Target, the HipA N-terminal subdomain 1 domain-containing protein: MISISTLKKILSRQDGREQLRTPKHEEANLRLQYRKLDVGYLSLYDGKWHFEYTDDFRCQTNVCPLIDFPHTDKPYESEVLWPFFAIRIPGLGQPAVQRVIREENLDKHNEAQLLKRFGKMTIANPFILTPISQE

Starting design, a 63-residue minibinder: STEYYVKMLEEIRQEFKKTGDKRKGLELAALFDDFYRAANGYAPLTQEEKDAYYALKAEIESQ

Predicted starting complex, target first:
């Protein structure tokens, strides 16, 4: 069983993210997967984040809906990235993270860019979030 | 268990009351739920668990 002190320690590793911004003119498309199941799509367009489940997810009952998206047949939209995805971005005060940002010339204020670079895996859950190449 | 889930959400609520930090409160609740559901093989939450989660979320968001 996990304790509140452990949860707080995990979140403290994410300190320094206060200056992240949702880019208003950028587009992003990512796919959320659990094992071999495509769960949903996270998109950024028109300055808003969008989430919707896949048809494959709606046709199965082994994995229940995510807590912040309880209805599988409706799209969701938000000006603020949902916690499920936001916690995947590491703390920007960590030296190792700062090195990657500097060496790869990433924009430390760009929430979408950092989510694409760092958001694939998290210790919090077994879901994998992968950018989708769209033409 | 349901008892454990509800007790942890209560601890998170008290942490939020101490800090007043809405963003961290929501992230703490979401992080705990992620760990809990992963540990339970993504079986559906009980209605009591869902009610507790959404009550906490609504309380934090209303501040």
């Amino acid at each position: 069983m996990i304790s509140i002190s452990t949860l707080k320690k995990i979140l403290s590793r994410q300190d320094g993210r206060e200056q992240l911004r949702t880019p208003k003119h950028e587009e992003a498309n990512l796919r959320l997967q659990y094992r071999k199941l495509d769960v949903g799509y996270l998109s950024l367009y028109d300055g808003k984040w969008h989430f919707e489940y896949t048809d494959d997810f709606r046709c199965q009952t082994n994995v229940c809906p995510l807590i912040d998206f309880p209805h599988t047949d409706k799209p969701y939209e938000s000006e603020v990235l949902w916690p499920f995805f936001a916690i995947r971005i590491p703390g920007l005060g960590q030296p190792a993270v700062q090195r990657v940002i500097r060496e790869e010339n990433l924009d430390k204020h760009n929430e979408a860019q950092l989510l694409k670079r760092f958001g694939k895996m998290t210790i919090a859950n077994p879901f994998i979030l992968t950018p989708i190449s769209q033409e | 268990s349901t008892e454990y889930y509800v007790k942890m959400l209560e601890e998170i609520r008290q942490e939020f009351k101490k800090t007043g930090d809405k963003r961290k409160g929501l992230e703490l609740a979401a992080l705990f739920d992620d760990f809990y559901r992963a540990a339970n093989g993504y079986a559906p939450l009980t209605q009591e668990e869902k009610d507790a989660y959404y009550a906490l979320k609504a309380e934090i968001e209303s501040q």

The site is largely hydrophobic with charged edges. The binder's second helix lies across target Leu7, Ile10, Leu11, Pro83, Phe84 and Ala124. Its first helix meets the target's N-terminal segment, and its third reaches target Ile67 and Asp68. All structures and binding changes here are computed, not measured.

## Variant 1: Lys18 and Tyr42

Introducing arginine in place of Lys18 and glutamine in place of Tyr42 raises the binder's predicted affinity. Gln42, in a binder loop, keeps the tyrosine's contacts with target Tyr34, Pro126 and Phe127 but gives up Val63 and a backbone hydrogen bond with Cys64. Arg18, on the first helix, brings a like charge near target Lys8. These contacts do not explain the gain. The variant becomes the working design.

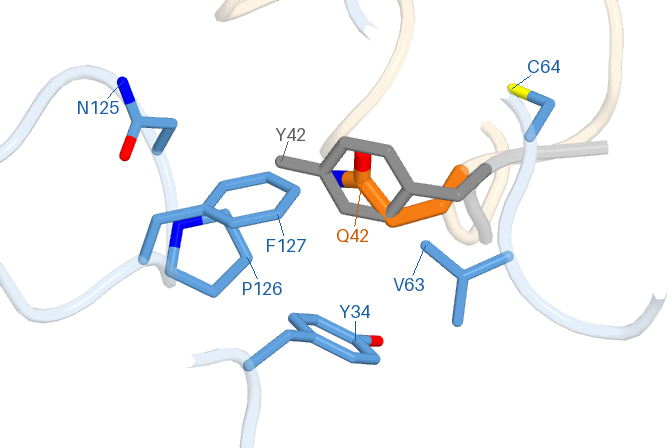
Glutamine (orange) in place of Tyr42 (gray), with target residues including Tyr34, Pro126 and Phe127 in blue. Throughout, dashed lines are the polar contacts of just the one model drawn; the discussion ignores those that don't recur across predictions.

## Variant 2: Phe35 and Gln42

The variant with tyrosine in place of Phe35 and phenylalanine in place of Gln42 shows much poorer predicted binding. Phe35, on the second helix, nestles among target Ile2, Leu7, Ile10, Ile123 and Ala124, whereas Tyr35 only grazes Asn125. Phe42 finds no lasting partner, and binder Asp34 loses its hydrogen bond to target Asn125. The nonpolar pocket may reject a hydroxyl, though either edit could be responsible.

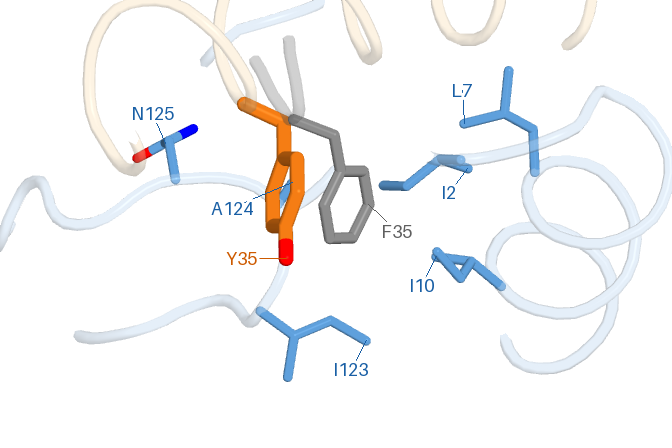
Tyrosine in place of Phe35, with target Ile2, Leu7, Ile10, Ile123, Ala124 and Asn125.

## Variant 3: Glu15 and Arg23

With tryptophan in place of Glu15 and tyrosine in place of Arg23, computed affinity moves sharply downward. The edits remove the first helix's salt bridge to target Lys8 and a like charge near target Arg17. The variant cannot be placed reliably on the target, so its new contacts are unknown.

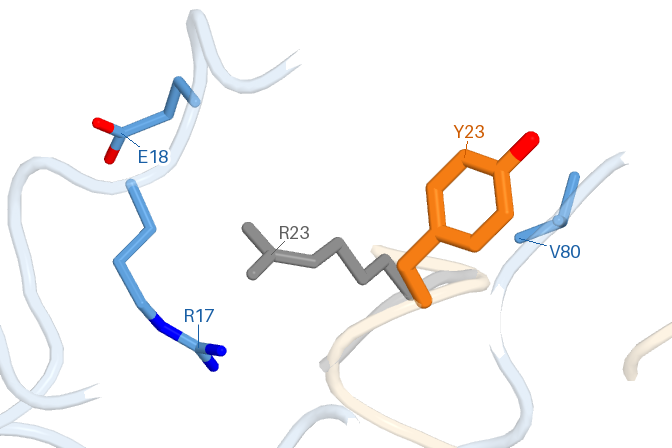
Tyrosine in place of Arg23, overlaid on the earlier pose, with target Arg17, Glu18 and Val80.

## Variant 4: Phe35 and Tyr54

Introduced together, aspartate in place of Phe35 and phenylalanine in place of Tyr54 give a severely compromised predicted affinity. No dependable pose emerges. Putting a charge in the hydrophobic pocket is probably costly, but the third helix also loses the hydroxyl with which Tyr54 can bond to the backbone of target Ile67.

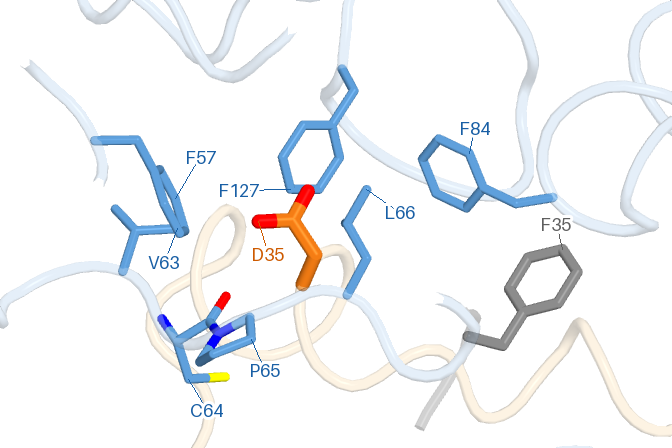
Aspartate in place of Phe35, overlaid on the earlier pose, with target residues including Cys64, Phe84 and Phe127.

## Variant 5: Arg18 and Arg37

Introducing glutamate in place of Arg18 and alanine in place of Arg37 greatly lowers modelled affinity. Glutamate should suit nearby target Lys8, so suspicion falls on the loss of binder Arg37, which hydrogen-bonds from the second helix to the backbone of target Pro65. The variant's placement is too uncertain to confirm this.

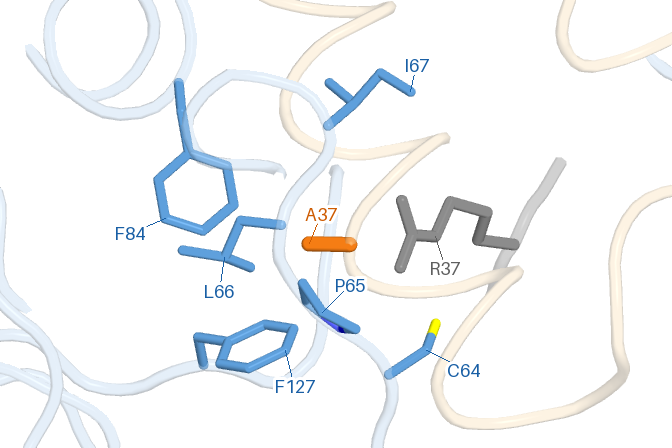
Alanine in place of Arg37, overlaid on the earlier pose, with target residues including Cys64, Pro65 and Ile67.

## Variant 6: Ala30 and Phe35

The variant with valine in place of Ala30 and leucine in place of Phe35 shows much better predicted binding. Val30 extends alanine's contact with target Pro83 to Phe84. Leu35 touches less of the pocket, keeping target Ile2 and Ala124, but gains a backbone-to-backbone hydrogen bond with Ala124. Binder Ile12 now reaches target Leu7, and binder Leu31 reaches target Ile87, suggesting that the helices seat more closely. Both edits enter the working design.

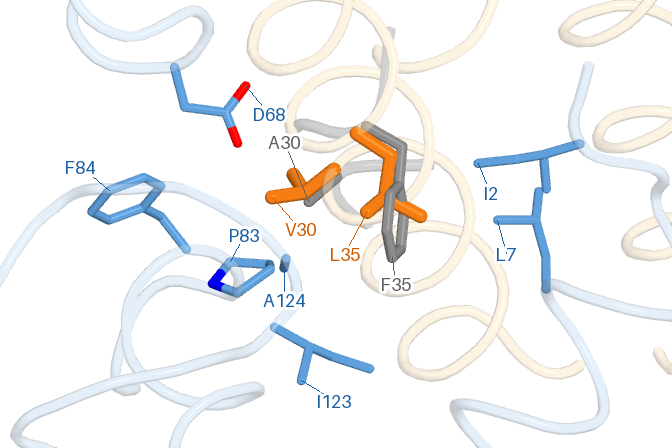
Leucine in place of Phe35 and valine in place of Ala30, with target residues including Ile2, Pro83, Phe84 and Ala124.

## Variant 7: Val30 and Leu35

With leucine in place of Val30 and phenylalanine in place of Leu35, predicted affinity moves downward. Leu30 adds target Ile87 and Phe35 refills its pocket, yet the backbone bond to target Ala124 disappears, along with the contacts binder Ile12 and Leu31 had just gained. The extra bulk may prop the binder away from the surface.

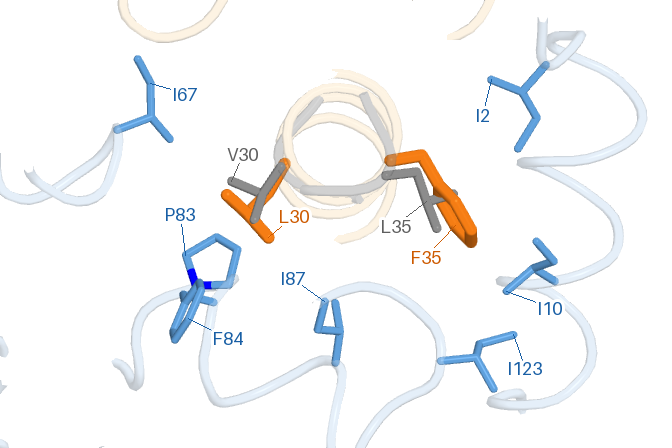
Phenylalanine in place of Leu35 and leucine in place of Val30, with target residues including Ile2, Ile10, Phe84 and Ile87.

## Variant 8: Asp33

Introduced into the second helix, asparagine in place of Asp33 gives an improved computed affinity. Both side chains rest against target Ile67, so the contacts show no cause. A neutral amide of similar size may be easier to accommodate beside that hydrophobic residue and the acidic target Asp68. Asn33 is carried forward.

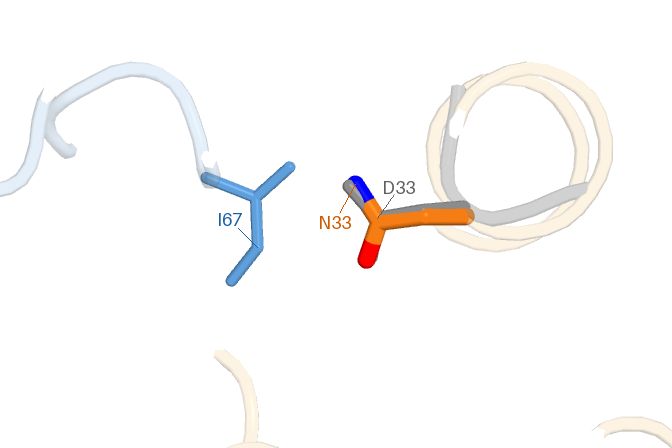
Asparagine in place of Asp33, beside target Ile67.

## Variant 9: Glu27 and Asp34

Introducing methionine in place of Glu27 and leucine in place of Asp34 lowers predicted affinity steeply. The second helix loses a salt bridge to target Arg17 and a hydrogen bond to target Asn125. The binder docks differently, with Met27 on target Leu11 and Leu34 on target Ile2. One or both polar links probably help fix its orientation.

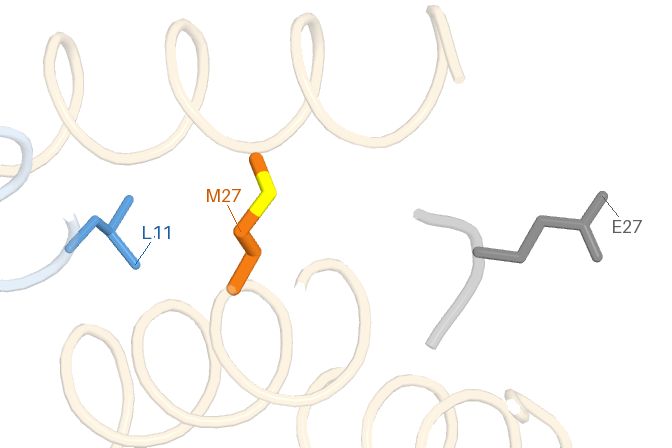
Methionine in place of Glu27, beside target Leu11, with the old binder overlaid on the new pose.

## Variant 10: Glu15

The variant with glutamine in place of Glu15 shows essentially unchanged predicted binding. Glutamine still lies against target Lys8, and a hydrogen bond replaces the salt bridge. A neutral polar partner appears sufficient here. The working design keeps Glu15.

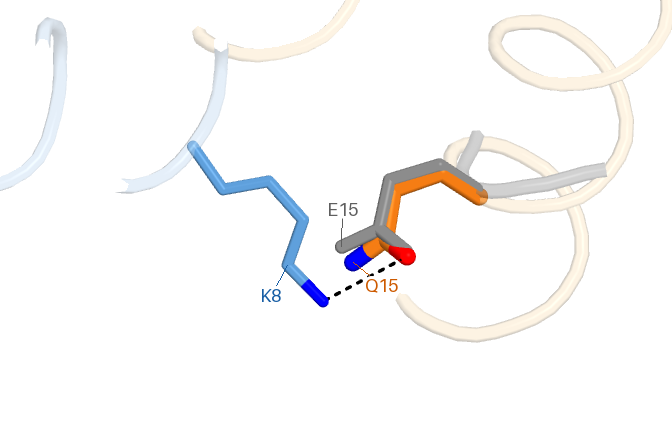
Glutamine in place of Glu15, beside target Lys8.

## Variant 11: Tyr4 and Asp34

With histidine in place of Tyr4 and alanine in place of Asp34, modelled affinity moves far downward. His4, on the first helix, preserves the contact with target Met1 and the bond to the backbone of target Ile2. Ala34 loses target Phe84 and the Asn125 hydrogen bond, and only brushes Ala124 and Asn125. That makes position 34 the likelier cause.

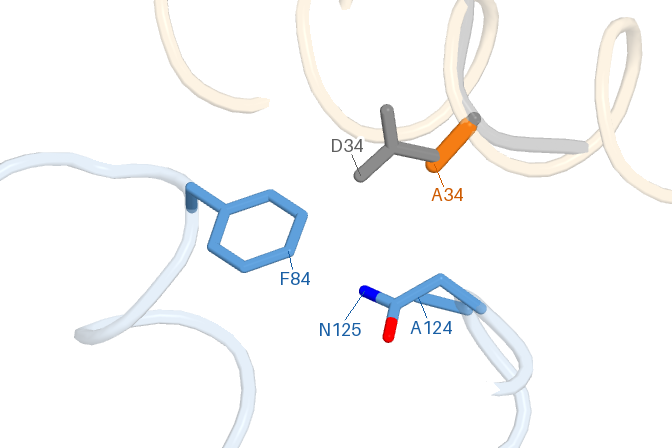
Alanine in place of Asp34, with target Phe84, Ala124 and Asn125.

## Variant 12: Asn33

Introduced alone, tyrosine in place of Asn33 leaves predicted affinity badly compromised. The ring still touches target Ile67, but its neighbours suffer: binder Leu31 loses target Ala124, Asp34 loses target Phe84, and Leu35 loses its backbone bond. A large residue here seems to unseat the second helix.

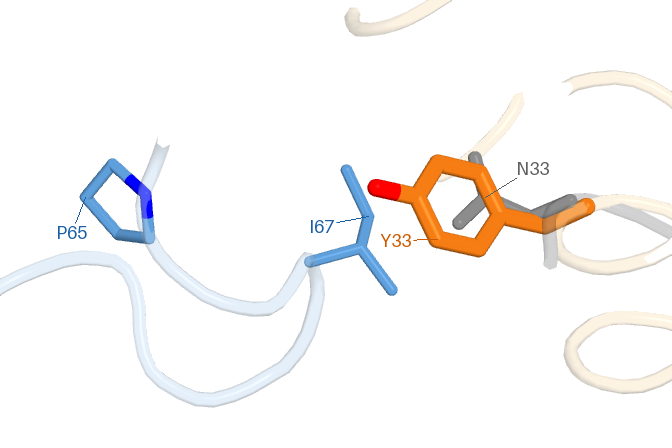
Tyrosine in place of Asn33, with target Pro65 and Ile67.

## Variant 13: Arg18

Introducing lysine in place of Arg18 keeps computed affinity about level. Arginine sits near target Lys8, while lysine makes no persistent contact. This reversion suggests that the gain in variant 1 comes mainly from Gln42, although the background has since changed. Arg18 stays.

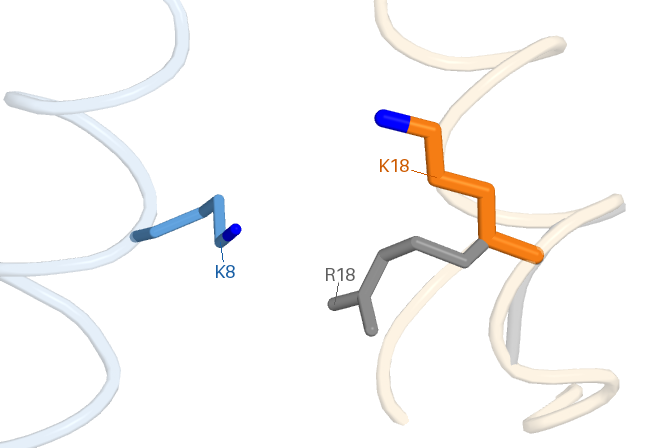
Lysine in place of Arg18, with target Lys8.

## Variant 14: Leu28 and Val30

The variant with aspartate in place of Leu28 and phenylalanine in place of Val30 shows far poorer predicted binding. Leu28 covers target Leu7, Lys8 and Leu11, whereas Asp28 keeps only Leu11. Phe30 spreads onto target Ile67 and Asp68, and binder Glu15 parts from target Lys8. Charge on a hydrophobic surface and excess bulk could both contribute.

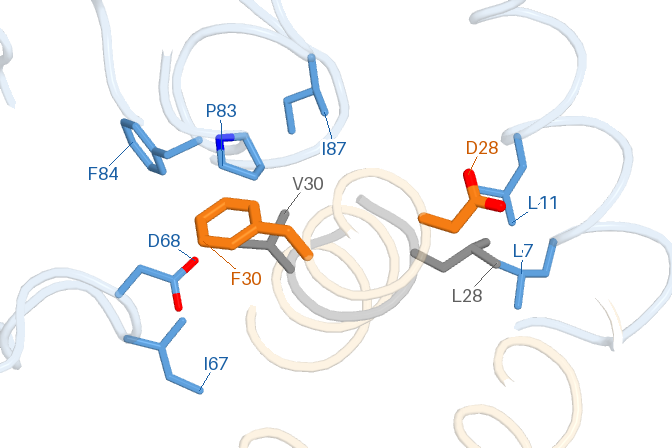
Phenylalanine in place of Val30 and aspartate in place of Leu28, with target residues including Leu7, Leu11, Ile67 and Phe84.

## Variant 15: Arg23 and Tyr53

With aspartate in place of Arg23 and glutamine in place of Tyr53, expected affinity moves strongly downward. In the working design, Arg23 bonds to the backbone of target Leu81, while Tyr53, on the third helix, leans on target Ile67 and hydrogen-bonds to Asp68. Neither replacement holds a contact, and the binder shifts. Any relief of repulsion from target Arg17 appears outweighed.

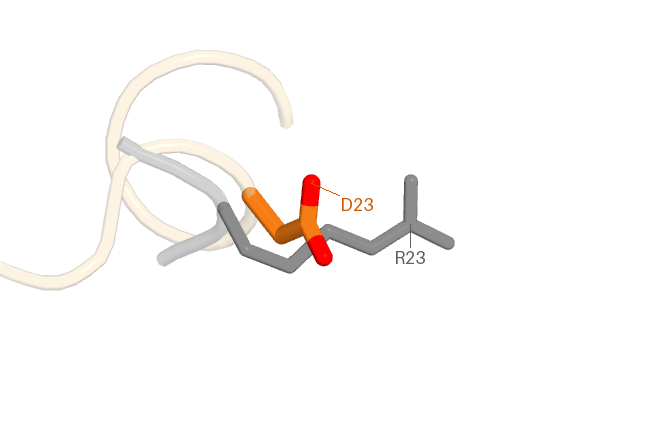
Aspartate in place of Arg23, with the old binder overlaid on the new pose and no target residue near enough to draw.

## Variant 16: Asp34 and Gln42

Introduced into the binder, serine in place of Asp34 and leucine in place of Gln42 give a heavily compromised modelled affinity. Leu42 keeps target Tyr34 and Pro126 and adds Phe127. Ser34 retains only target Ala124, losing Phe84 and the Asn125 bond. Serine may be too short to replace aspartate, though a cost from Leu42 cannot be excluded.

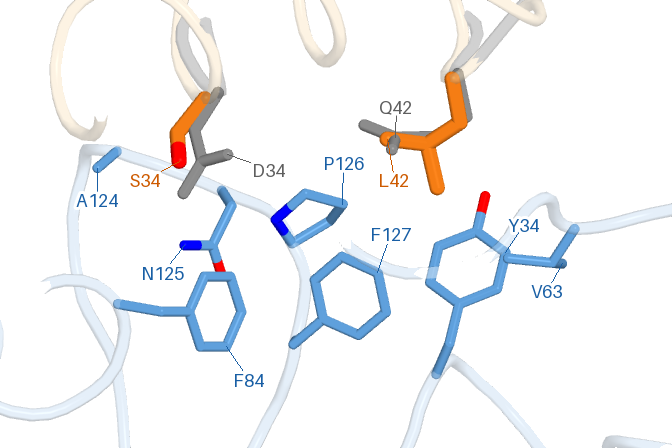
Leucine in place of Gln42 and serine in place of Asp34, with target residues including Tyr34, Phe84, Asn125 and Phe127.

## Variant 17: Leu26 and Tyr53

Introducing methionine in place of Leu26 and arginine in place of Tyr53 greatly lowers predicted affinity and leaves the pose unresolved. Leu26 only skims target Pro83, so losing the tyrosine's hold on target Ile67 and Asp68 is the more plausible explanation.

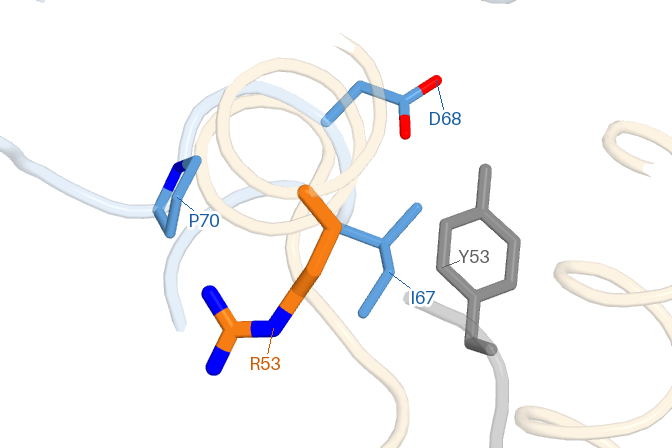
Arginine in place of Tyr53, overlaid on the earlier pose, with target Ile67, Asp68 and Pro70.

## Variant 18: Arg18 and Arg23

The variant with lysine in place of Arg18 and glutamine in place of Arg23 shows roughly unchanged predicted binding. The like-charge pairings with target Lys8 and Arg17 disappear, but so does the bond to target Leu81, and Gln23 only grazes target Val80, Leu81 and Ala86. These effects may cancel, or each may be small. Neither edit is kept.

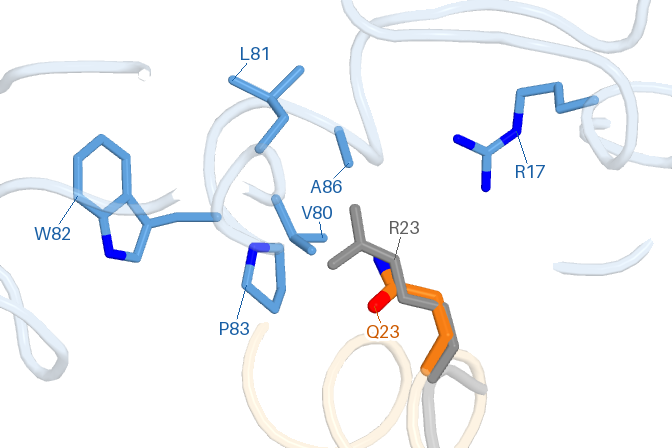
Glutamine in place of Arg23, with target residues including Arg17, Val80, Leu81 and Ala86.

## The resulting design

The best design overall is variant 8: STEYYVKMLEEIRQEFKRTGDKRKGLELAVLFNDLYRAANGQAPLTQEEKDAYYALKAEIESQ

It carries Arg18, Val30, Asn33, Leu35 and Gln42. Its interface is modelled with confidence, and it is predicted to bind far better than the starting design.

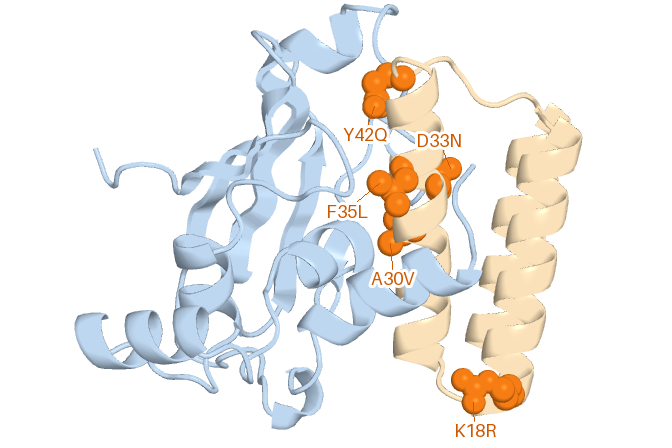
The final complex, with the target pale blue, the binder pale orange and side chains that differ from the start as orange spheres.

## What the target wants

The predictions favor a second helix that seats closely through moderately sized aliphatic side chains. Binder Leu28 and Leu31 cover target Leu7 and Leu11, Val30 meets target Pro83 and Phe84, and Leu35 lies close enough for a backbone bond with target Ala124. At binder position 33, small, neutral asparagine does better than either aspartate or tyrosine, and this preference rests on single edits.

They also favor keeping the polar links around that core: binder Asp34 to target Asn125, Tyr53 to target Asp68 and, less certainly, Glu27 to target Arg17 and Arg37 and Tyr54 to the target backbone. All of these are inferred from paired edits. Glutamine appears to suit binder position 42, while positions 15 and 23 accept glutamine and position 18 accepts lysine.

The predictions argue against aromatic bulk at binder positions 30, 33 and 35, acidic residues at 28 and 35, and replacing Asp34 or Tyr53. A larger side chain that touches more of this target can still cost its neighbours their contacts.